Biochemist: The target is a Complex 1 LYR protein domain-containing protein from Agaricomycetes, or possibly one domain of it.

Its sequence is: MSGRHSGLQREVLSLYRRALRMVNSKPEPARPKFLLYVRHAFRTQATAVSPRNISAIEHILRRGRRQLEMYEDSKVRDCWVSKEMLQWGVHNPGRRNKHQPPAEIPS

The starting design, a 67-residue minibinder, is: PIDFDDLIILAQREILEFLDAFDEQVDELFRGGSNDDDFREFEREMERRFDRMMRRFERLIRRFRNA

Co-folded model of the target and the binder:
């Protein structure tokens, strides 16, 4: 009975693994930008949508899959990151935990 | 009694915490250019923990329906 929610969660994990494989496929100098892009996308979109809104989640996953397919092309060797993504990256645990940022955070 | 909305919120929170739990391992994978065996091992660990989380979640739903 909960299979549809379970299926969406498995799809999120599958897309995340596939995105990490995409980052691993990129030239080493570009990987930090691609990793920042992936982390930013998953965490901001996951919190921007009510978990009740299954249709919105499915739309985000379809759009995310299409973007990932574009980046998986081996001819795509670099990506853009916005100033907002850079600011987010400085603020968030993946990069800042190395020297104790204001990581408490949640609120 | 657990509301359906509460279950959905719990599931989303657990997914986010699940992804966060691997942040340091992800950084290490890309620090030195992981080989394929390291990446496959990481994926197996993620899948194993994900399956445990989903089984726990499904048990909770079953108890909700039985209550």
């Amino acid at each position: 009975m909960s299979g549809r929610h379970s299926g969406l969660q498995r799809e999120v994990l599958s897309l995340y693994r596939r995105a990490l494989r995409m980052v691993n496929s990129k030239p080493e100098p570009a990987r930090p930008k691609f990793l920042l892009y992936v982390r930013h996308a998953f965490r901001t979109q996951a919190t921007a949508v009510s978990p009740r809104n299954i249709s919105a989640i499915e739309h985000i996953l379809r759009r995310g899959r299409r973007q990932l397919e574009m980046y998986e092309d081996s001819k795509v060797r670099d990506c853009w990151v916005s100033k907002e993504m850079l600011q987010w990256g400085v603020h968030n645990p993946g990069r800042r935990n190395k020297h104790q940022p204001p990581a408490e955070i949640p609120s | 009694p657990i509301d359906f909305d509460d279950l959905i919120i719990l599931a989303q929170r657990e997914i986010l915490e699940f992804l966060d739990a691997f942040d340091e391992q992800v950084d290490e994978l890309f620090r030195g250019g992981s080989n394929d065996d390291d990446f496959r091992e990481f994926e197996r660990e993620m899948e194993r923990r994900f399956d445990r989380m989903m089984r726990r979640f499904e048990r909770l739903i079953r108890r909700f329906r039985n209550a």

Where is the site?

Structural biologist: The binder's two helices lie against a largely helical target surface, where Leu13, Tyr16, Leu20 and Leu35 sit among many arginines, beside a loop carrying Pro51. Every structure and outcome here is a prediction, with no measurement behind it.

Biochemist: Each trial alters the best design so far, the incumbent. What does Met46→Tyr do?

Structural biologist: It gives a predicted gain and is kept. On helix 2, tyrosine preserves methionine's packing against target Tyr16 and Arg17 and adds a hydrogen bond to the Leu13 backbone. A ring with a polar tip seems to suit this spot.

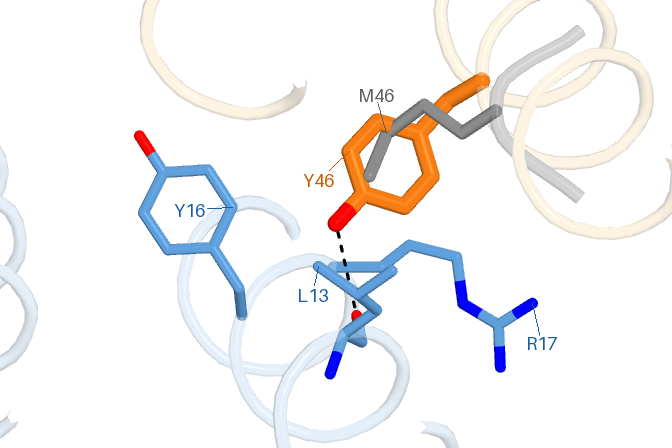
Met46→Tyr, with the old side chain gray, the new one orange, and target Leu13, Tyr16 and Arg17 blue. Dashes in these pictures mark polar contacts in a single prediction; a bond that most other predictions lack is treated as absent in the text.

Biochemist: And Gln12→Arg/Phe57→Tyr?

Structural biologist: The design is more likely to bind, by the model, so both carry forward. Arg12, on helix 1, keeps glutamine's hydrogen bond to the target's Ala46 backbone and also reaches that of Val49. On helix 2, Tyr57 trades packing against target Gln9 for Ser6 and hydrogen-bonds to His5. Either change could be responsible.

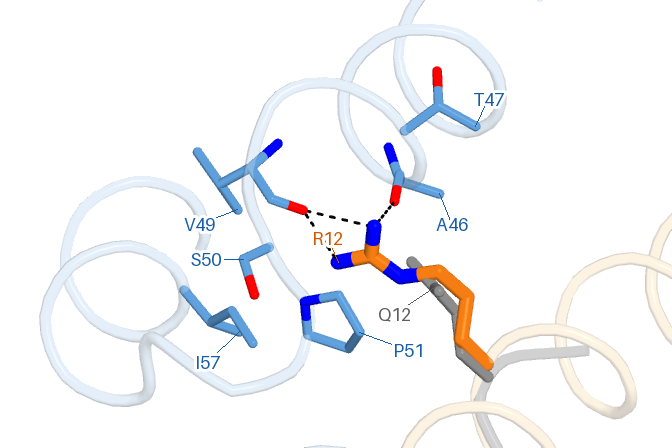
Gln12→Arg beside target Ala46, Val49 and Pro51.

Biochemist: What about Arg65→Lys?

Structural biologist: The prediction is about level, and the incumbent stays. Near the end of helix 2, either side chain only grazes target Ser2.

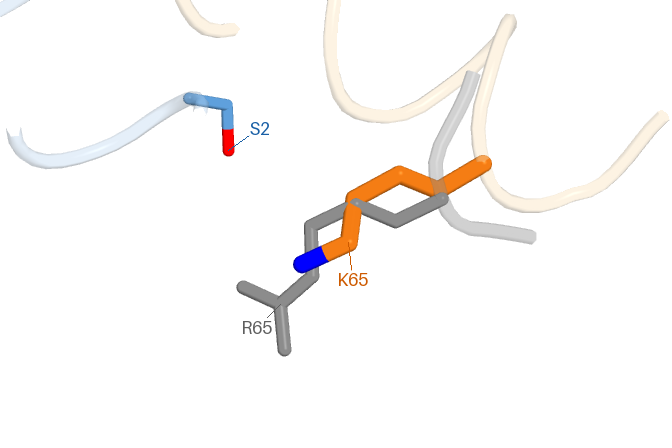
Arg65→Lys near target Ser2.

Biochemist: Ile8→Gln/Glu43→Gln?

Structural biologist: A large predicted loss, with no reliable placement of the binder. Ile8, on helix 1, had rested against target His5 and Pro51, while Glu43, on helix 2, formed a salt bridge with Arg21. Losing hydrophobic packing, charge pairing or both may explain it.

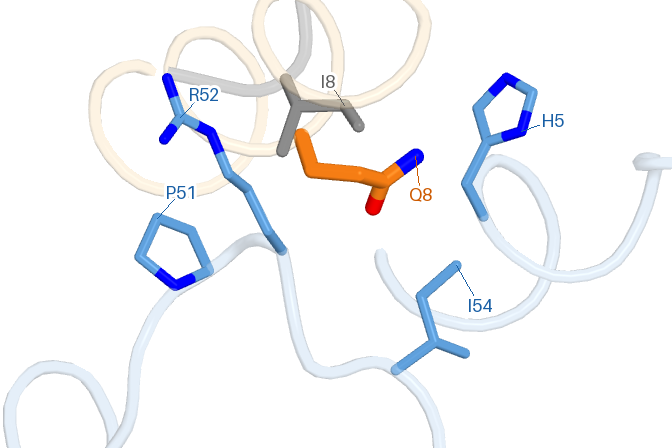
Ile8→Gln with target His5, Pro51 and Arg52.

Biochemist: How does Asp27→Gly/Phe50→Met/Ile61→Pro fare?

Structural biologist: It is a predicted gain and becomes the incumbent. Gly27 gives up helix 1 salt bridges to target Arg39 and Arg95. On helix 2, Met50 keeps target Leu13 but leaves Arg10, and Pro61 loses Ser2. Those losses don't explain a gain, but contacts elsewhere might: binder Asp51 replaces Glu58 as Arg10's partner, and binder Glu24 forms a backbone hydrogen bond with target Gly94.

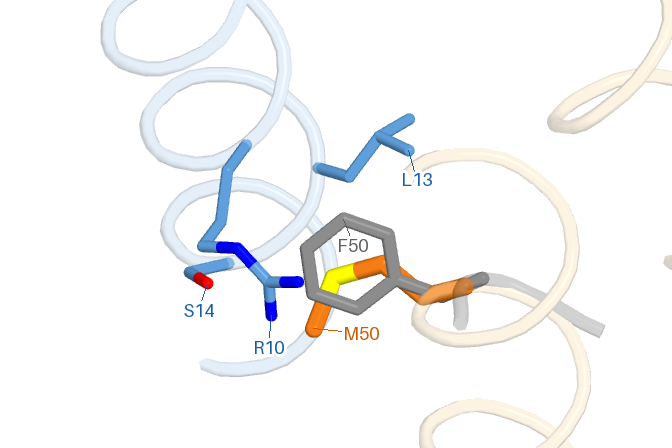
Phe50→Met with target Arg10, Leu13 and Ser14.

Biochemist: And Ile8→Ala/Arg12→Asn/Asp51→Asn?

Structural biologist: The model sees little difference, so none is adopted. Ala8 retains target Pro51 but not His5, Asn12 bonds to the backbone of Ala46 but not Val49, and Asn51 turns the Arg10 salt bridge into a hydrogen bond. These reduced contacts apparently suffice.

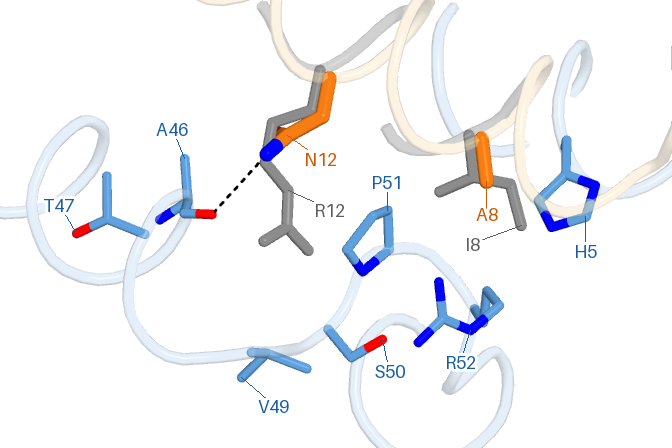
Arg12→Asn and Ile8→Ala near target His5, Ala46, Val49 and Pro51.

Biochemist: What comes of Glu17→Ala/Met53→Gln/Pro61→Leu?

Structural biologist: Binding becomes more likely, by the model, and all three stay. Binder position 17 remains off the interface, and 53 still only brushes target Leu13. Leu61 restores packing against Ser2, while binder Tyr57 regains target His5. Leucine suits a helix better than proline, a plausible but unisolated cause.

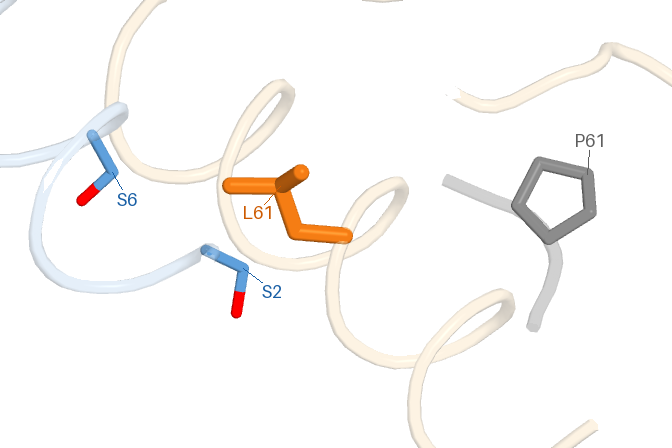
Pro61→Leu near target Ser2 and Ser6, with the old binder laid onto the new pose.

Biochemist: Phe42→Met/Glu43→Ala/Glu47→Leu?

Structural biologist: The predicted loss is large, and the model cannot place the binder confidently. On helix 2, Phe42 had covered target Leu20, Glu43 had paired with Arg17 and Arg21, and Glu47 with Arg17. Removing negative charge opposite those arginines is a likely cost, though the lost ring may contribute.

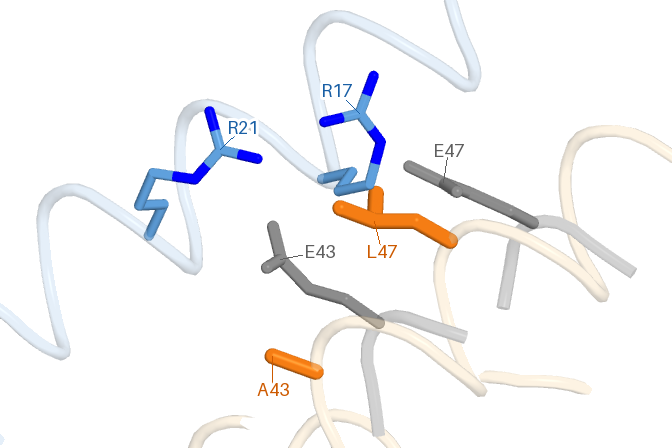
Glu43→Ala and Glu47→Leu facing target Arg17 and Arg21, with the variant laid onto the earlier pose.

Biochemist: What about Ala11→Leu/Ile15→Val/Leu19→Thr?

Structural biologist: It is far less likely to bind, by the model. Local contacts hardly explain why: Leu11 skims target Gln9, Val15 keeps Gln9 and Leu13, and Thr19 keeps Tyr16 and Arg43. However, binder Tyr57 loses target His5 and Ser6, so reshaping helix 1 may disturb how helix 2 sits.

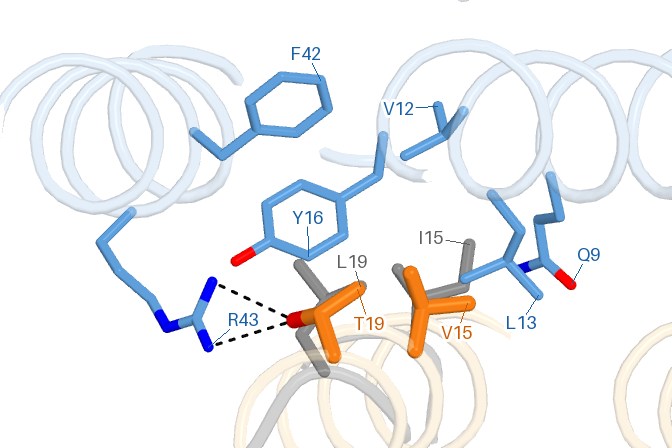
Leu19→Thr and Ile15→Val against target Gln9, Leu13, Tyr16 and Arg43.

Biochemist: And Arg12→Tyr/Phe39→Tyr/Phe42→Trp?

Structural biologist: A large predicted loss, leaving no trustworthy pose. Arg12 had bonded to the target backbone, and both helix 2 phenylalanines had lain against target Leu20. The bulkier rings may not fit, but no single change can be blamed.

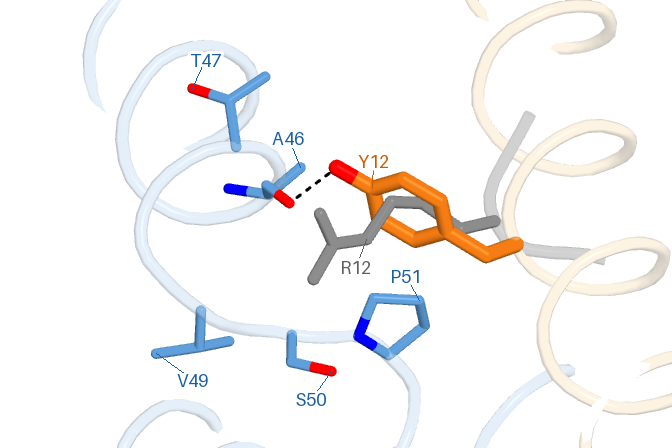
Arg12→Tyr beside target Ala46, Val49 and Pro51.

Biochemist: How about Asp5→Glu/Glu24→Tyr/Tyr46→Gln?

Structural biologist: By the model, binding is much less likely, and the pose is uncertain. On helix 1, Asp5 had paired with target Arg52, and Glu24 with Arg96. Position 5 keeps its charge, so the missing acid at 24 or ring at 46 seems the likelier cause.

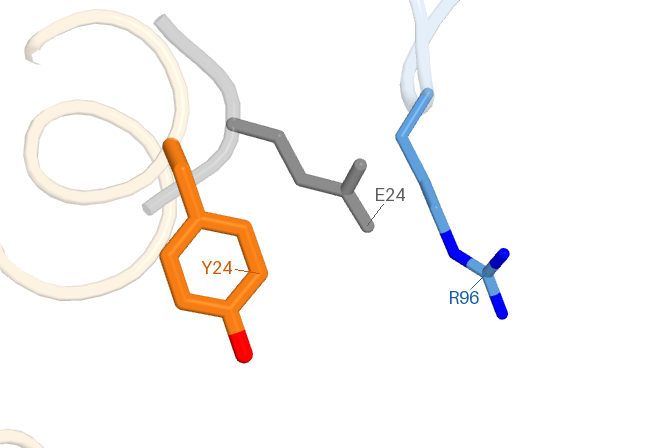
Glu24→Tyr near target Arg96, with the variant laid onto the earlier pose.

Biochemist: Val26→Leu/Phe30→Ser?

Structural biologist: That is a predicted loss. Late in helix 1, Phe30 had covered target Val23, Asn24, Arg31 and Leu35, whereas serine scarcely reaches the surface. Leu26 keeps target Leu20 but shifts from Leu35 to Val23. Uncovering this partly hydrophobic patch probably hurts.

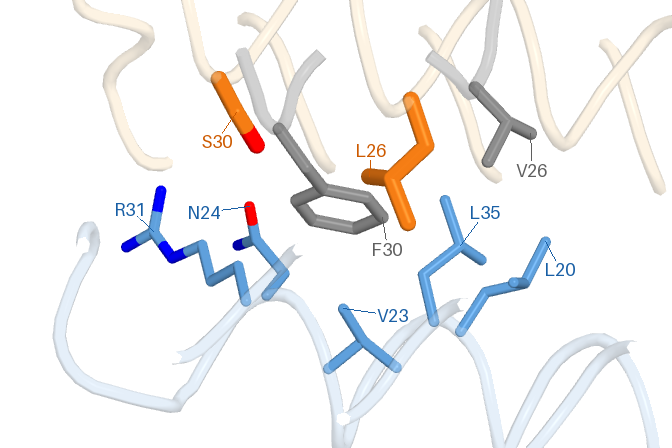
Phe30→Ser and Val26→Leu with target Leu20, Val23, Asn24, Arg31 and Leu35.

Biochemist: What does Tyr57→Phe do alone?

Structural biologist: The prediction hardly moves, so the incumbent stands. Phenylalanine loses the hydrogen bond to target His5 but still lies against His5, Ser6 and Gln9, suggesting the hydroxyl is dispensable.

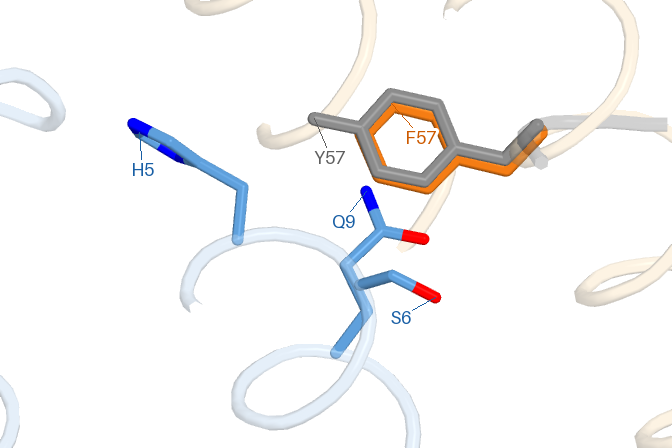
Tyr57→Phe against target His5, Ser6 and Gln9.

Biochemist: And Phe39→Tyr/Glu47→Asp?

Structural biologist: It is about as likely to bind, by the model, and is not kept. Tyr39 preserves the ring's packing and adds a hydrogen bond to the target's Arg21 backbone. Asp47 still pairs with target Arg17, so a shorter acid seems adequate.

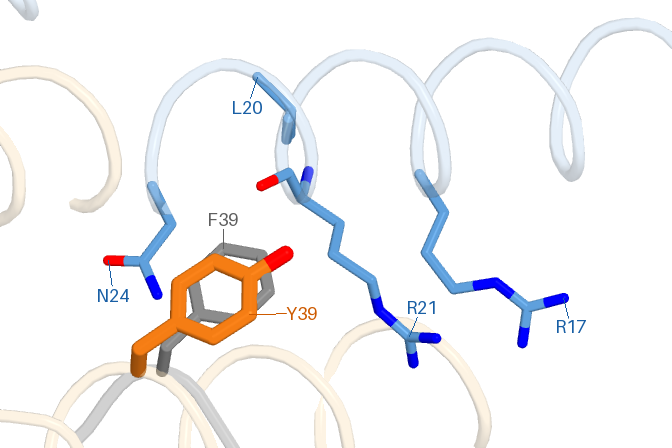
Phe39→Tyr with target Arg17, Leu20, Arg21 and Asn24.

Biochemist: What about Asp23→Gly/Tyr57→Phe?

Structural biologist: A predicted gain makes this the incumbent. Phe57 packs as before and was neutral alone, which points to Gly23 on helix 1, by itself or in combination. Yet glycine gives up salt bridges to target Arg39 and Arg43. Binder Leu19 moves its backbone hydrogen bond from target Arg43 to Tyr16, and binder Glu58 pairs with Arg10, so perhaps the helices settle differently.

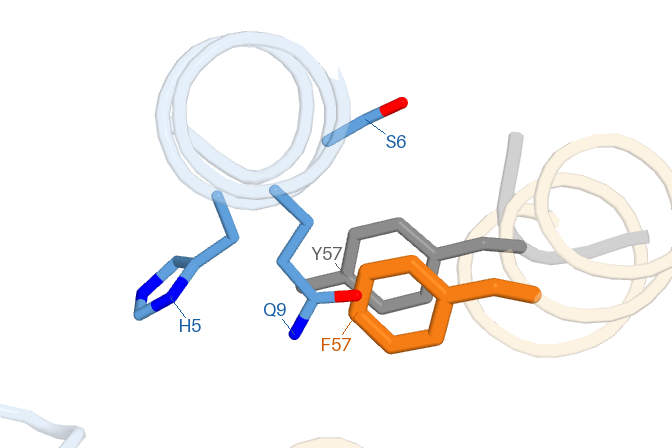
Tyr57→Phe beside target His5, Ser6 and Gln9.

Biochemist: Ala21→Tyr/Met54→Val/Arg65→Asp?

Structural biologist: The model finds it more likely to bind, and all three carry forward. Position 21 stays off the interface, and Val54 keeps methionine's helix 2 contacts with target Ser6, Gln9 and Arg10. Asp65 hydrogen-bonds to target Ser2, which arginine only grazed. That may help, though it is not isolated, and binder Glu58 loses its salt bridge.

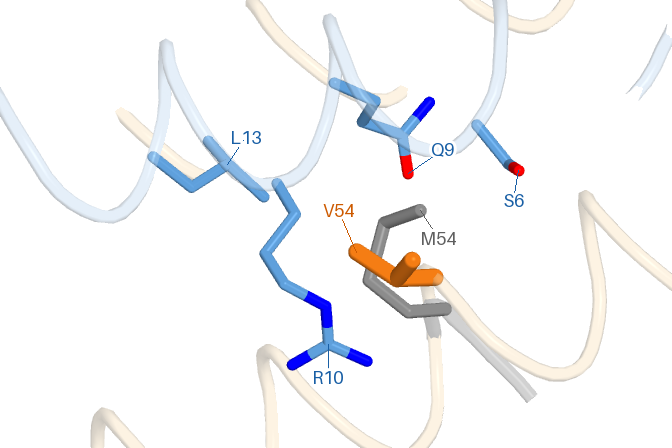
Met54→Val with target Ser6, Gln9, Arg10 and Leu13.

Biochemist: How does Ile8→Leu/Phe42→His/Arg55→Tyr fare?

Structural biologist: It is a predicted tie, leaving the incumbent in place. Leu8 keeps target His5 and Pro51 and adds Arg52, His42 mostly withdraws from Leu20, and Tyr55 loses a glancing contact with Arg10. Small effects may cancel.

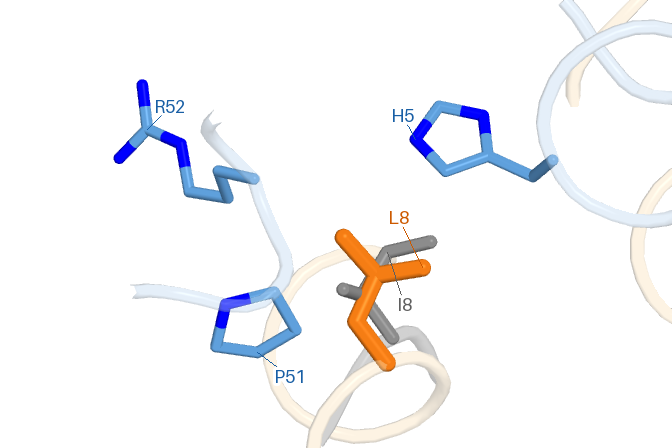
Ile8→Leu with target His5, Pro51 and Arg52.

Biochemist: And Ile8→Asn/Glu58→Tyr?

Structural biologist: The result is a predicted loss. Asn8 keeps target Pro51 but exchanges His5 for Arg52, while Tyr58, on helix 2, extends beyond Ser6 to Ser2 and Gly3. Polarity at 8, or added bulk and lost charge at 58, could be responsible.

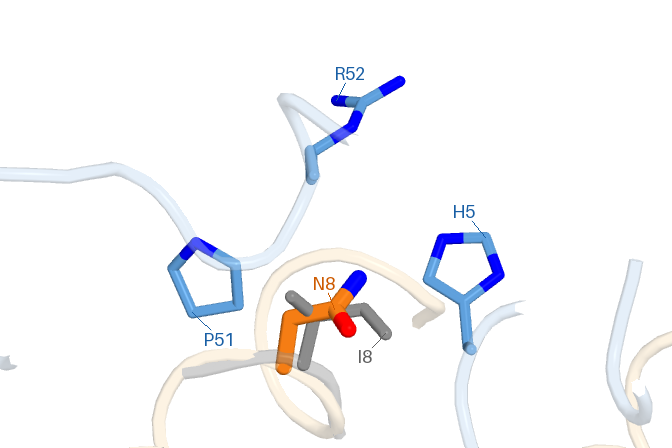
Ile8→Asn with target His5, Pro51 and Arg52.

Biochemist: What about Ile8→Ala/Tyr46→Met?

Structural biologist: It is less likely to bind, by the model. Ala8 loses target His5, Met46 lacks tyrosine's hold on Leu13 and Tyr16, and binder Arg12 loses its bonds to the target backbone. Since Ala8 was tolerated in another combination and tyrosine alone beat methionine, position 46 is the stronger suspect.

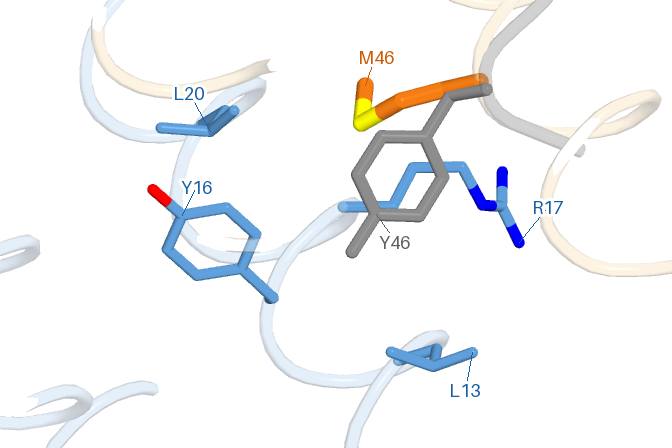
Tyr46→Met against target Leu13, Tyr16, Arg17 and Leu20.

Biochemist: Which design is best overall?

Structural biologist: The incumbent after Ala21→Tyr/Met54→Val/Arg65→Asp. By the model, it is far more likely to bind than the start, with a confident interface. It also carries Arg12, Ala17, Gly23, Gly27, Tyr46, Met50, Gln53 and Leu61.

Its sequence is: PIDFDDLIILARREILAFLDYFGEQVGELFRGGSNDDDFREFEREYERRMDRQVRRFERLLRRFDNA

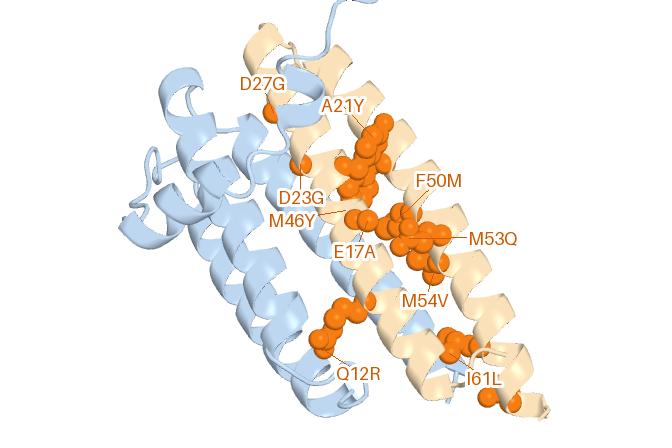
The final complex, with the target pale blue, the binder pale orange, and side chains that differ from the start as orange spheres.

Biochemist: So what does this target want from a binder?

Structural biologist: The predictions favor a hydrophobic face edged with acids. Tyrosine at binder position 46 has the clearest support, combining packing with a bond to the target backbone. Grouped changes suggest keeping Ile15, Leu19, Val26 and Phe30 on helix 1, and acids at 43 and 47 opposite target Arg17 and Arg21. They also favor a nonpolar residue at binder position 8, a flexible hydrogen-bond donor at 12, leucine at 61, and rings at 39 and 57, with or without hydroxyls.

The predictions argue against stripping those helix 2 acids or removing the rings at 30 and 46. Not every salt bridge needs saving, though: those from binder positions 23 and 27 both disappear in predicted gains.